Binder design against a Variovorax DUF2442 domain-containing protein

Target, the DUF2442 domain-containing protein from Variovorax: MQKLEPNAHIRGPVEFRAGDGPLVSIPQGPVQIVLAADSAVIHWHDGNAALNAAIPLADYLEHVEEGRIDGPSDAPPGA

Starting design, a 94-residue minibinder: SKLTVEEISKAEYDALVAEAKKKGYENMDLAPFVPDIIDAAVKMAEAKGKDVDPKDWGMLGQPIDDEKGEQANEVWLRDKNGNDVTIYVRIRHN

Predicted structure:
């Protein structure tokens, strides 16, 4: 899939728990974010690797409210 | 648009991720599939006797095969006591 264009920016620390492993963070910079009814899916690259993360929509919106993510804040109709 | 979600070991997940990093596969739009992936991972955790909260989740992953439309993801769940439960999956969109 080659059609995911950046539509957002990570502007502060966005970290995910990874079970008993270290926290995983998304690099600051451009990302592609797709919102659904109850989730946000974030796509980015780390060098040659394509990566994705998904979190509950409420968690995503907190990042937006706190200024850590500059991106969409409304789920699209019919998502 | 049939989705297959197969549980894999952490060792197999790590190997798939390492190989995918070398190959440089492209992202796919995962958003339509998130509910089905989480539901499958919750059921896998429950089959292991874990009482997980289906509303308390996250996941991380990457594409592992552009031709077959495959992803490998780790799904982070939490049981009702707050203990972490991680399920590793291989996902194929048919």
């Amino acid at each position: 899939m080659q059609k995911l264009e950046p539509n957002a920016h990570i502007r502060g620390p966005v970290e995910f728990r990874a079970g008993d492993g270290p926290l995983v963070s998304i690099p600051q910079g451009p990302v592609q974010i797709v919102l659904a009814a109850d989730s946000a899916v974030i796509h980015w690259h780390d060098g040659n690797a394509a990566l994705n993360a998904a979190i509950p929509l409420a968690d995503y919106l907190e990042h937006v409210e706190e200024g850590r993510i500059d991106g969409p804040s409304d789920a699209p109709p019919g998502a | 648009s049939k989705l297959t979600v197969e549980e894999i070991s952490k060792a197999e997940y790590d190997a798939l991720v390492a190989e995918a990093k070398k190959k440089g596969y492209e992202n796919m739009d995962l958003a339509p599939f998130v509910p089905d992936i989480i539901d499958a991972a919750v059921k896998m955790a429950e089959a292991k006797g874990k009482d997980v909260d289906p509303k308390d989740w996250g996941m991380l992953g990457q594409p592992i095969d552009d031709e077959k439309g495959e992803q490998a993801n780790e799904v982070w769940l939490r049981d009702k006591n707050g203990n972490d439960v991680t399920i590793y999956v291989r996902i194929r969109h048919n």

Every structure and binding effect described here was predicted by computation, not measured.

1. The first variant modeled was L60H, and it appeared to leave predicted binding unaffected. Leu60, in the binder's second strand, lay against the target's Val24 and Trp44, and histidine reached the same residues. Its flat ring probably covered this hydrophobic patch adequately despite being more polar. Binder Gln71 also gained a hydrogen bond to target Asn52, but the starting design remained the best so far.

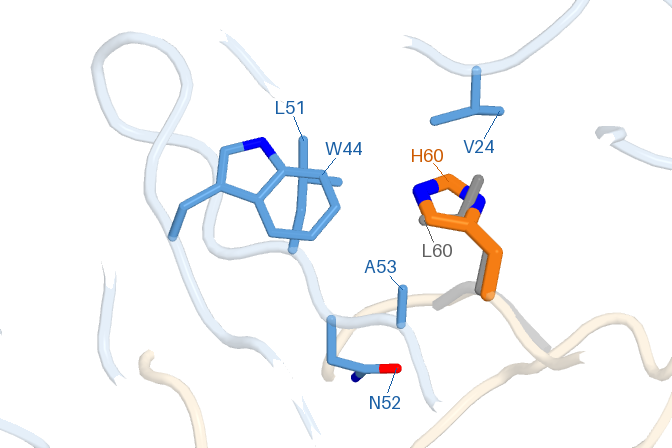
L60H beside target Val24, Trp44, Leu51, Asn52 and Ala53, with the old side chain in gray, the new one in orange and target residues in blue. Only one of the repeated predictions is pictured each time, with dashes for its possible hydrogen bonds; the text goes by what most predictions agree on, which may be fewer bonds.

2. Next to the best design so far, the K22F variant was predicted to bind about equally well. Lys22, in the binder's first helix, only grazed target Asn48, and phenylalanine found no lasting contact, so the ring added no interface. Elsewhere, binder Asn27 gained a hydrogen bond to target Asn52. Lysine was kept.

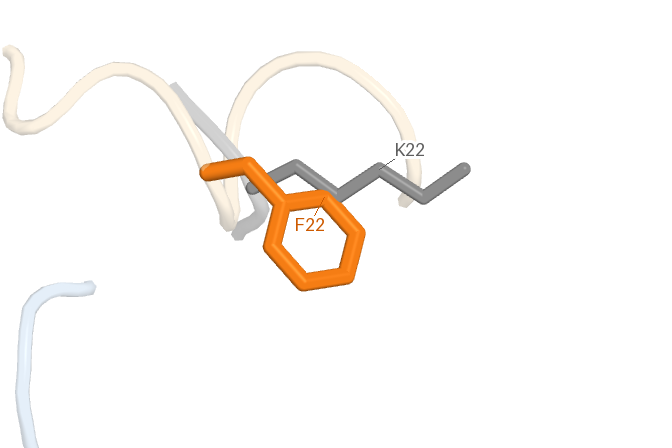
K22F, with no target residue close enough to be drawn.

3. W76E was assessed, and its predicted binding resembled that of the best design so far. Trp76, in the binder's third strand, rested on target Phe16, Arg17 and Ala18. Glutamate lay along Arg17, Ala18 and Gly19, with no salt bridge to the arginine, and binder Glu74 settled against Ala18. A large aromatic ring therefore seemed dispensable here, although tryptophan was retained.

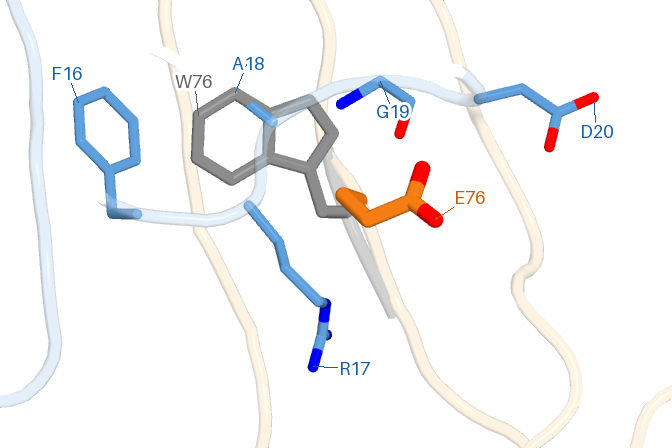
W76E beside the target stretch from Phe16 to Asp20.

4. Binding was evaluated for E74H, which was predicted to help. Glu74, in the binder's third strand, had hardly reached target Ala18. Histidine sat against that residue and hydrogen-bonded to its backbone, as suits a ring offering both a flat face and polar nitrogens. Binder Trp76 exchanged its contact with target Phe16 for one with Gly19, while binder Thr86 met Gly19 and bonded to the backbone of Asp20. A closer fit along this target loop probably explained the gain, and the variant became the best design so far.

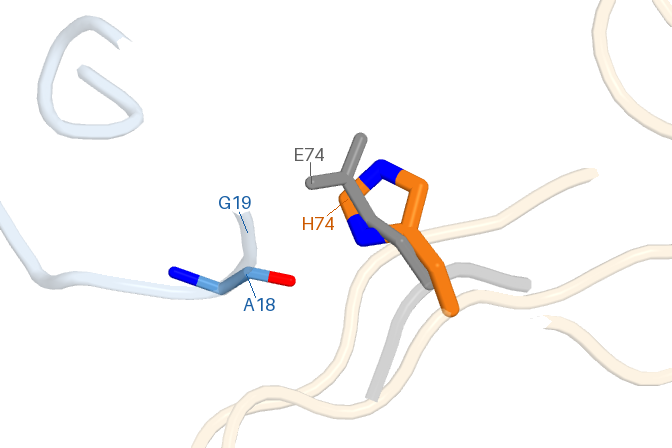
E74H beside target Ala18 and Gly19.

5. Relative to the best design so far, Y25I made the predicted interaction neither stronger nor weaker. Tyr25, in the loop after the binder's first helix, only brushed target Ala50, and isoleucine did the same. The position seemed too peripheral for the ring or hydroxyl to matter much, and tyrosine stayed.

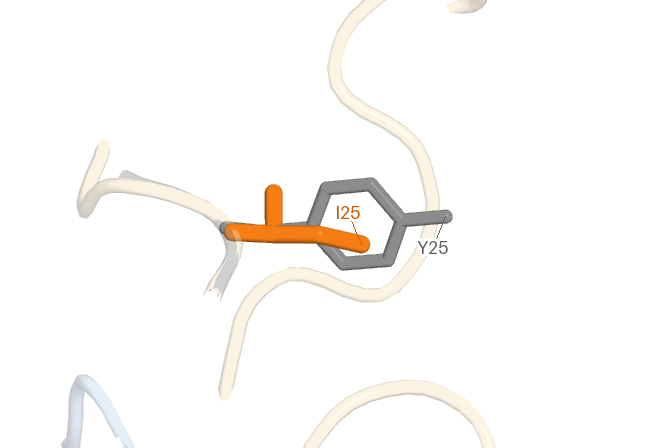
Y25I, with no target residue near enough to appear.

6. When H74L was made, the binder was predicted to bind worse. Leucine still touched target Ala18, but its hydrocarbon side chain could not reproduce histidine's hydrogen bond to the backbone. Binder Trp76 lost contact with target Ala18 and Gly19, and binder Thr86 lost its bond to the Asp20 backbone. A salt bridge from binder Asp84 to target Arg17 did not compensate. Histidine was kept, its advantage over both glutamate and leucine apparently lying in the backbone bond.

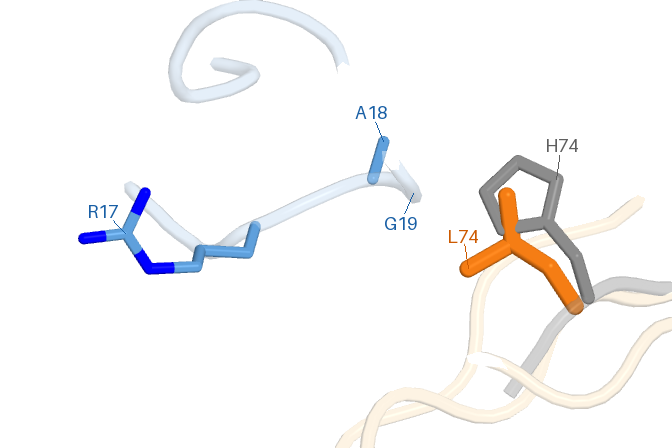
H74L beside target Arg17, Ala18 and Gly19.

7. L60W was modeled next, and it appeared to impair predicted binding. Tryptophan kept leucine's contacts with target Val24 and Trp44 and extended to Ser25. However, neighboring binder Gly61 lost a backbone hydrogen bond to target Asn52, binder His74 lost its bond to Ala18, and binder Trp76 left Gly19. Since histidine had been tolerated here, the larger double ring probably crowded the site. Leu60 was retained.

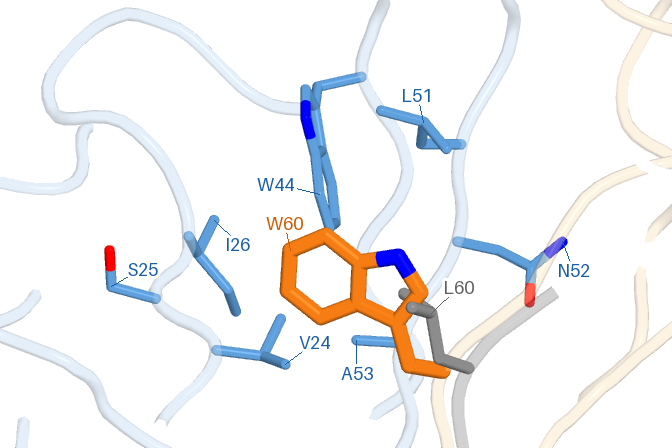
L60W among target Val24, Ser25, Ile26, Trp44, Leu51, Asn52 and Ala53.

8. Next to the best design so far, the G58D variant bound worse in the prediction. Gly58, in the binder's second strand, sat just within reach of target Phe16, Arg17, Ala18 and Ala54. Aspartate pressed against Phe16 and brought its negative charge near target Asp59. Binder His74 and Thr86 lost their bonds to the target backbone, and binder Trp76 left Gly19. Added bulk and charge repulsion may both have contributed, and the substitution was dropped.

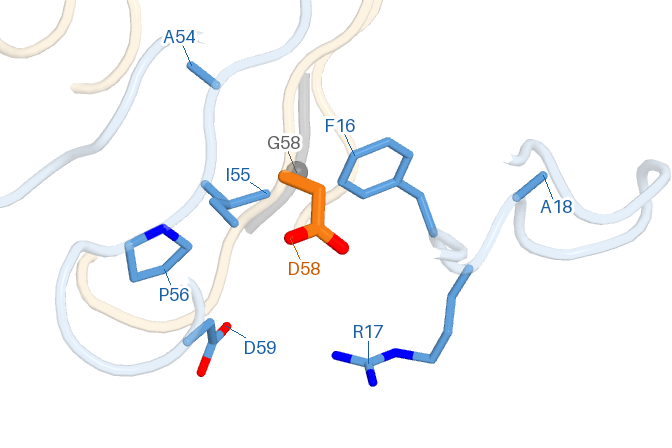
G58D among target Phe16, Arg17, Ala18, Ala54, Ile55, Pro56 and Asp59.

9. G24E was assessed, and the binder was predicted to underperform the best design so far. Gly24, in a binder loop, was in marginal contact with target Asn48, which glutamate touched more fully. Binder Leu60 gained contacts with target Phe16 and Ala53, but the backbone hydrogen bonds from binder Lys21 to target Asn48 and from binder Met28 to target His43 disappeared, as did binder Val34's contact with target Ala54. The loop may have needed a backbone shape that glycine adopts more easily, and glycine was kept.

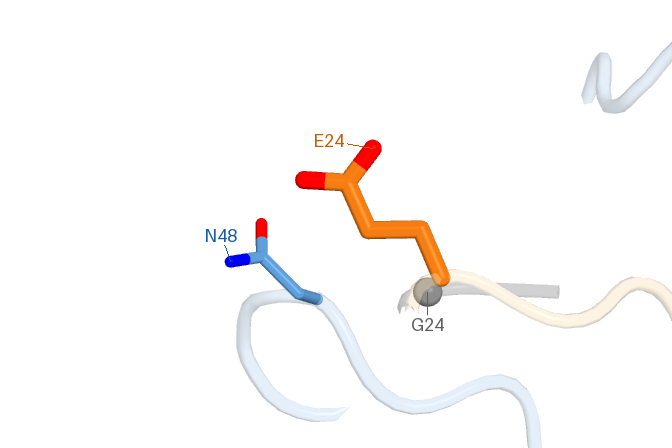
G24E beside target Asn48.

10. Binding was evaluated for K21L, which was predicted to hurt. Lys21, in the binder's first helix, had a backbone hydrogen bond with target Asn48, whereas leucine simply leaned on Ala49. Farther away, binder Thr86 lost its contact with target Gly19 and its hydrogen bond to Asp20. Giving up polar contacts for a small hydrophobic one was apparently a poor exchange, so lysine stayed.

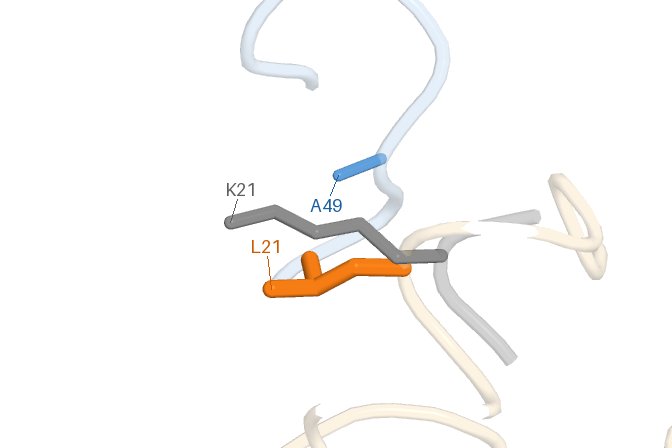
K21L beside target Ala49.

11. Relative to the best design so far, Y88F weakened the predicted interaction. Tyr88, in the binder's fourth strand, lightly touched target Asp20, and phenylalanine made no persistent contact. Binder Trp76 regained target Phe16, but binder Thr86 lost Gly19 and its bond to the Asp20 backbone. The hydroxyl may have suited this acidic neighborhood, although it had no modeled hydrogen bond to the target. Tyrosine was retained.

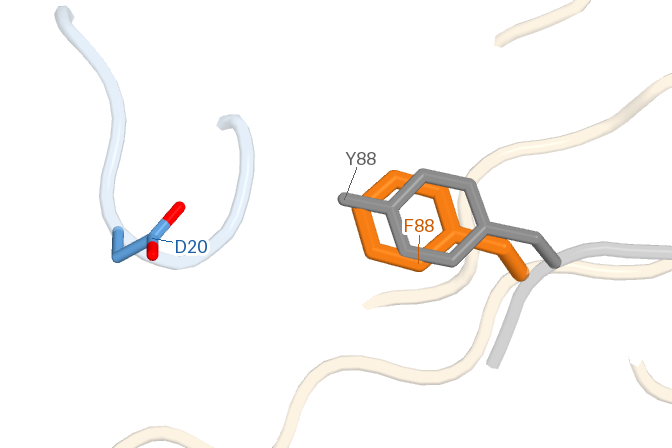
Y88F beside target Asp20.

12. With G58S made, the binder was expected to bind worse. Where glycine had only skimmed the target, serine contacted Phe16 and hydrogen-bonded to the Arg17 backbone, and binder Asp84 reached Gly19. In exchange, binder His74 lost both its packing and its hydrogen bond with target Ala18, and binder Trp76 lost Arg17. Even a small, uncharged side chain seemed to disturb the fit, so charge alone was unlikely to explain the aspartate result. Gly58 stayed.

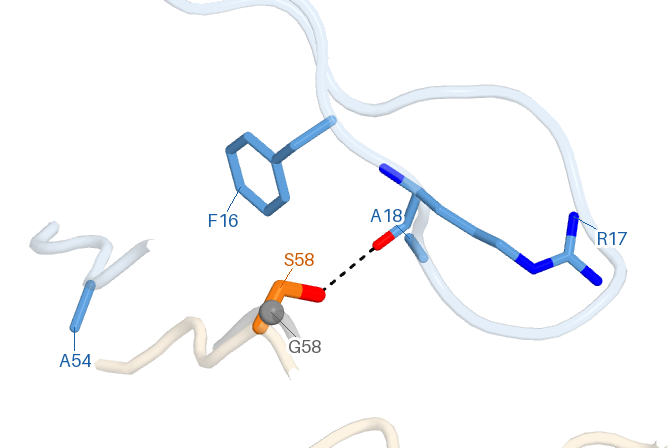
G58S beside target Phe16, Arg17, Ala18 and Ala54.

13. The substitution modeled in this case was L77F, and it appeared to enhance predicted binding. Neither leucine nor phenylalanine at this position in the binder's third strand made a sustained target contact. The only addition was between binder Val34 and target Val41. The larger ring may have adjusted the binder's own packing, but the contacts did not establish a cause. This variant, carrying E74H and L77F, became the best design so far.

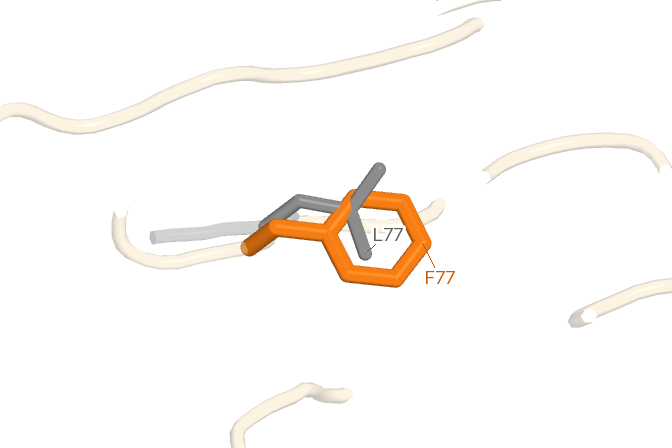
L77F, with no target residue within drawing range.

14. Next to the best design so far, the L30I variant was predicted to bind about as well. Leu30, in a binder loop, lay at the fringe of target Val41, His43 and Asn52, and isoleucine fitted more closely against Val41 and Asn52. Binder Lys21 gained a contact with target Ala49, while binder Val34 lost target Val41. These small changes seemed to cancel, and leucine was kept.

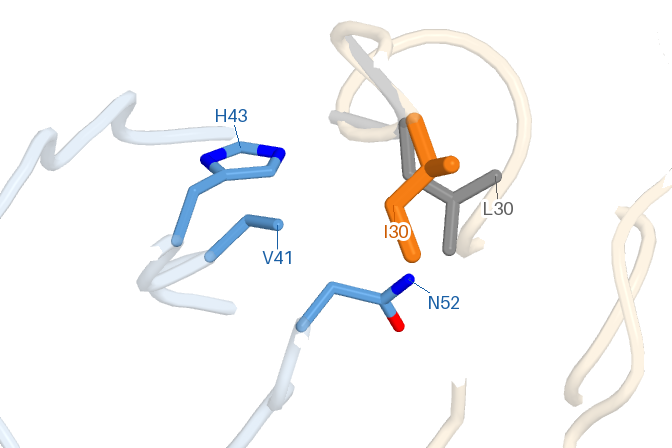
L30I beside target Val41, His43 and Asn52.

15. D84A was assessed, and predicted binding fell far below that of the best design so far. Asp84, in the binder's fourth strand, sat near the like-charged target Asp20, so removing it might have looked helpful. Alanine made no stable target contact. Binder Asn27 lost its bond to the target Trp44 backbone and gained one to Asn52, and binder Val34 lost target Val41 and Ala54. Aspartate had paired with target Arg17 in some earlier models and may have helped electrostatically or supported the binder's fold, but the contacts did not explain so large a loss. It was retained.

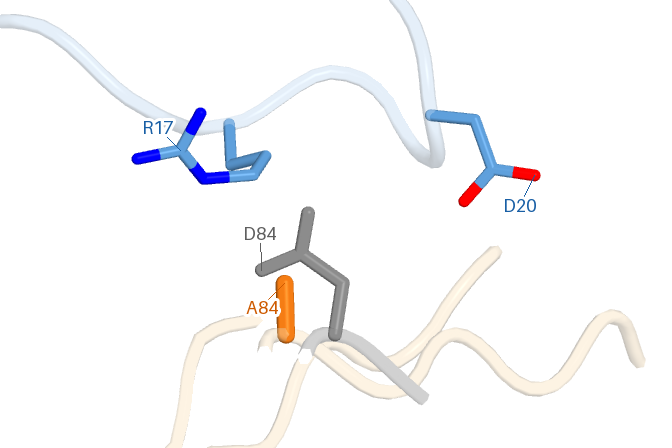
D84A near target Arg17 and Asp20.

16. Binding was evaluated for G58H, which hurt it in the prediction. Unlike glycine, histidine lay firmly against target Phe16 and Arg17 and bonded to the Arg17 backbone. Binder Leu60 also reached Phe16. Yet binder Lys21 lost its bond with target Asn48, and binder Val34 lost target Val41 and Ala54. As with aspartate and serine, local gains came with losses elsewhere, suggesting that a side chain here shifted how the binder sat. Glycine was kept.

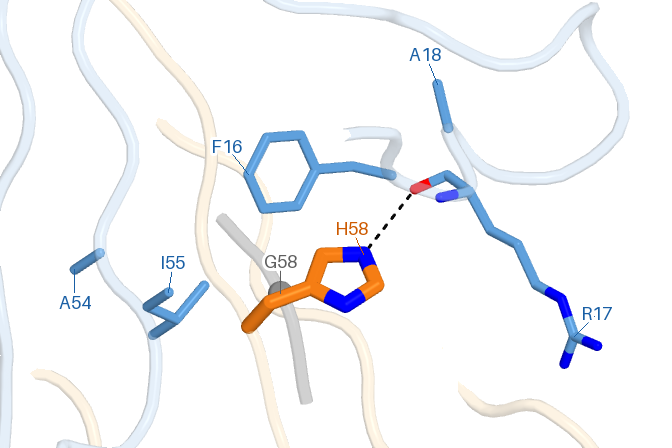
G58H among target Phe16, Arg17, Ala18, Ala54 and Ile55.

17. Relative to the best design so far, N73L made the predicted interaction weaker. Asn73, in the binder's third strand, hydrogen-bonded to target Asn52. Leucine, similar in size but lacking the amide, made no lasting target contact. Binder Met28 also lost its backbone bond with target His43, and binder Val34 lost target Val41 and Ala54. The site appeared to favor a polar partner for Asn52, and asparagine stayed.

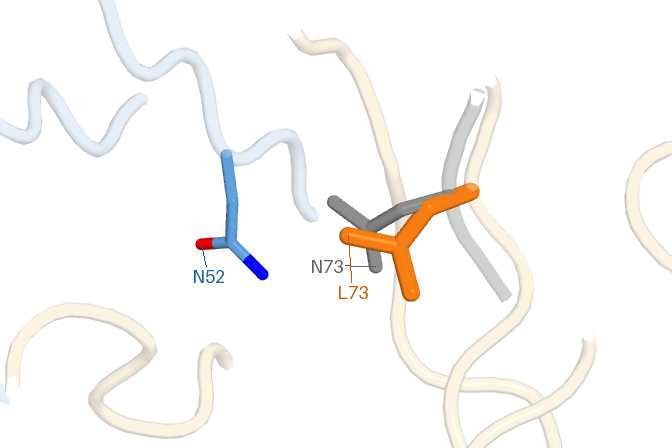
N73L beside target Asn52.

18. When V89M was made, the binder was predicted to bind better. Neither valine nor methionine, in the binder's fourth strand, held a contact with the target. Binder Lys21 even lost its bond with target Asn48, and binder Thr86 its bond to the Asp20 backbone. The contacts did not explain the improvement, although the longer, flexible side chain may have fitted better within the binder. The substitution was carried forward.

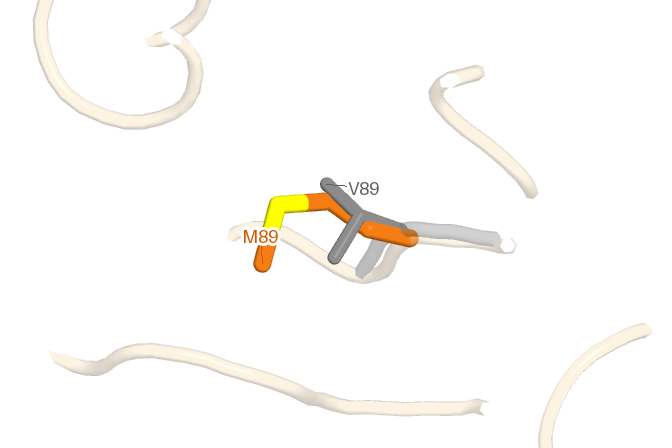
V89M, with no target residue close enough to be shown.

The best design overall combined E74H, L77F and V89M. It was predicted to bind far better than the starting design, and its interface was modeled with confidence.

Final design: SKLTVEEISKAEYDALVAEAKKKGYENMDLAPFVPDIIDAAVKMAEAKGKDVDPKDWGMLGQPIDDEKGEQANHVWFRDKNGNDVTIYMRIRHN

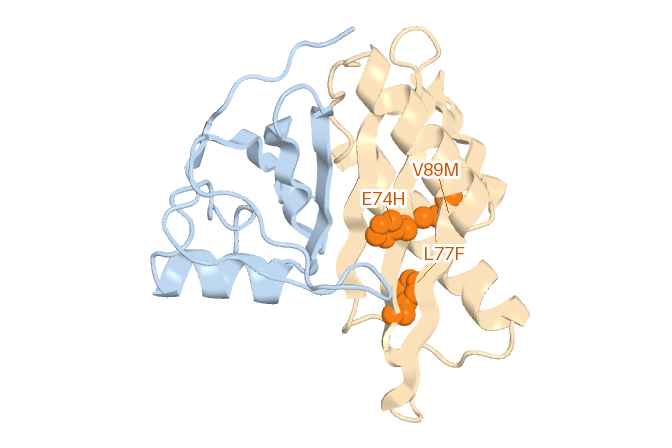
The whole final complex, with the target in pale blue, the binder in pale orange and the side chains that differ from the start as orange spheres.

Against this target, the predictions favored a binder strand paired with the exposed target strand, through backbone hydrogen bonds from binder Met59 to target Ala54 and from binder Gly61 to target Asn52. Hydrophobic packing surrounded this pairing. Binder Trp57 covered target Ser39 and Ala54 through Pro56, while binder Ala31 and Val34 met target Val41. Binder Asn27 bonded to the backbone of target Trp44 and Leu51. These residues were never substituted, so their importance was inferred from the structures alone.

Among the positions tested, the predictions favored glycine at binder positions 58 and 24, and a medium-sized side chain at 60 against target Val24 and Trp44. They favored polar groups at 21, 73 and 88, with Asn73 partnering target Asn52. Along the target loop from Arg17 to Asp20, they favored histidine at binder position 74 for its bond to the Ala18 backbone, and aspartate over alanine at 84 despite the nearby like charge. Phe77 and Met89 helped without steady target contact, while binder positions 22, 25, 30 and 76 tolerated the alternatives tried.

The predictions disfavored every side chain tried at 58, tryptophan at 60, and nonpolar replacements at 21, 73, 74, 84 and 88. A new contact was generally not enough when it came at the cost of hydrogen bonds or packing elsewhere in the interface.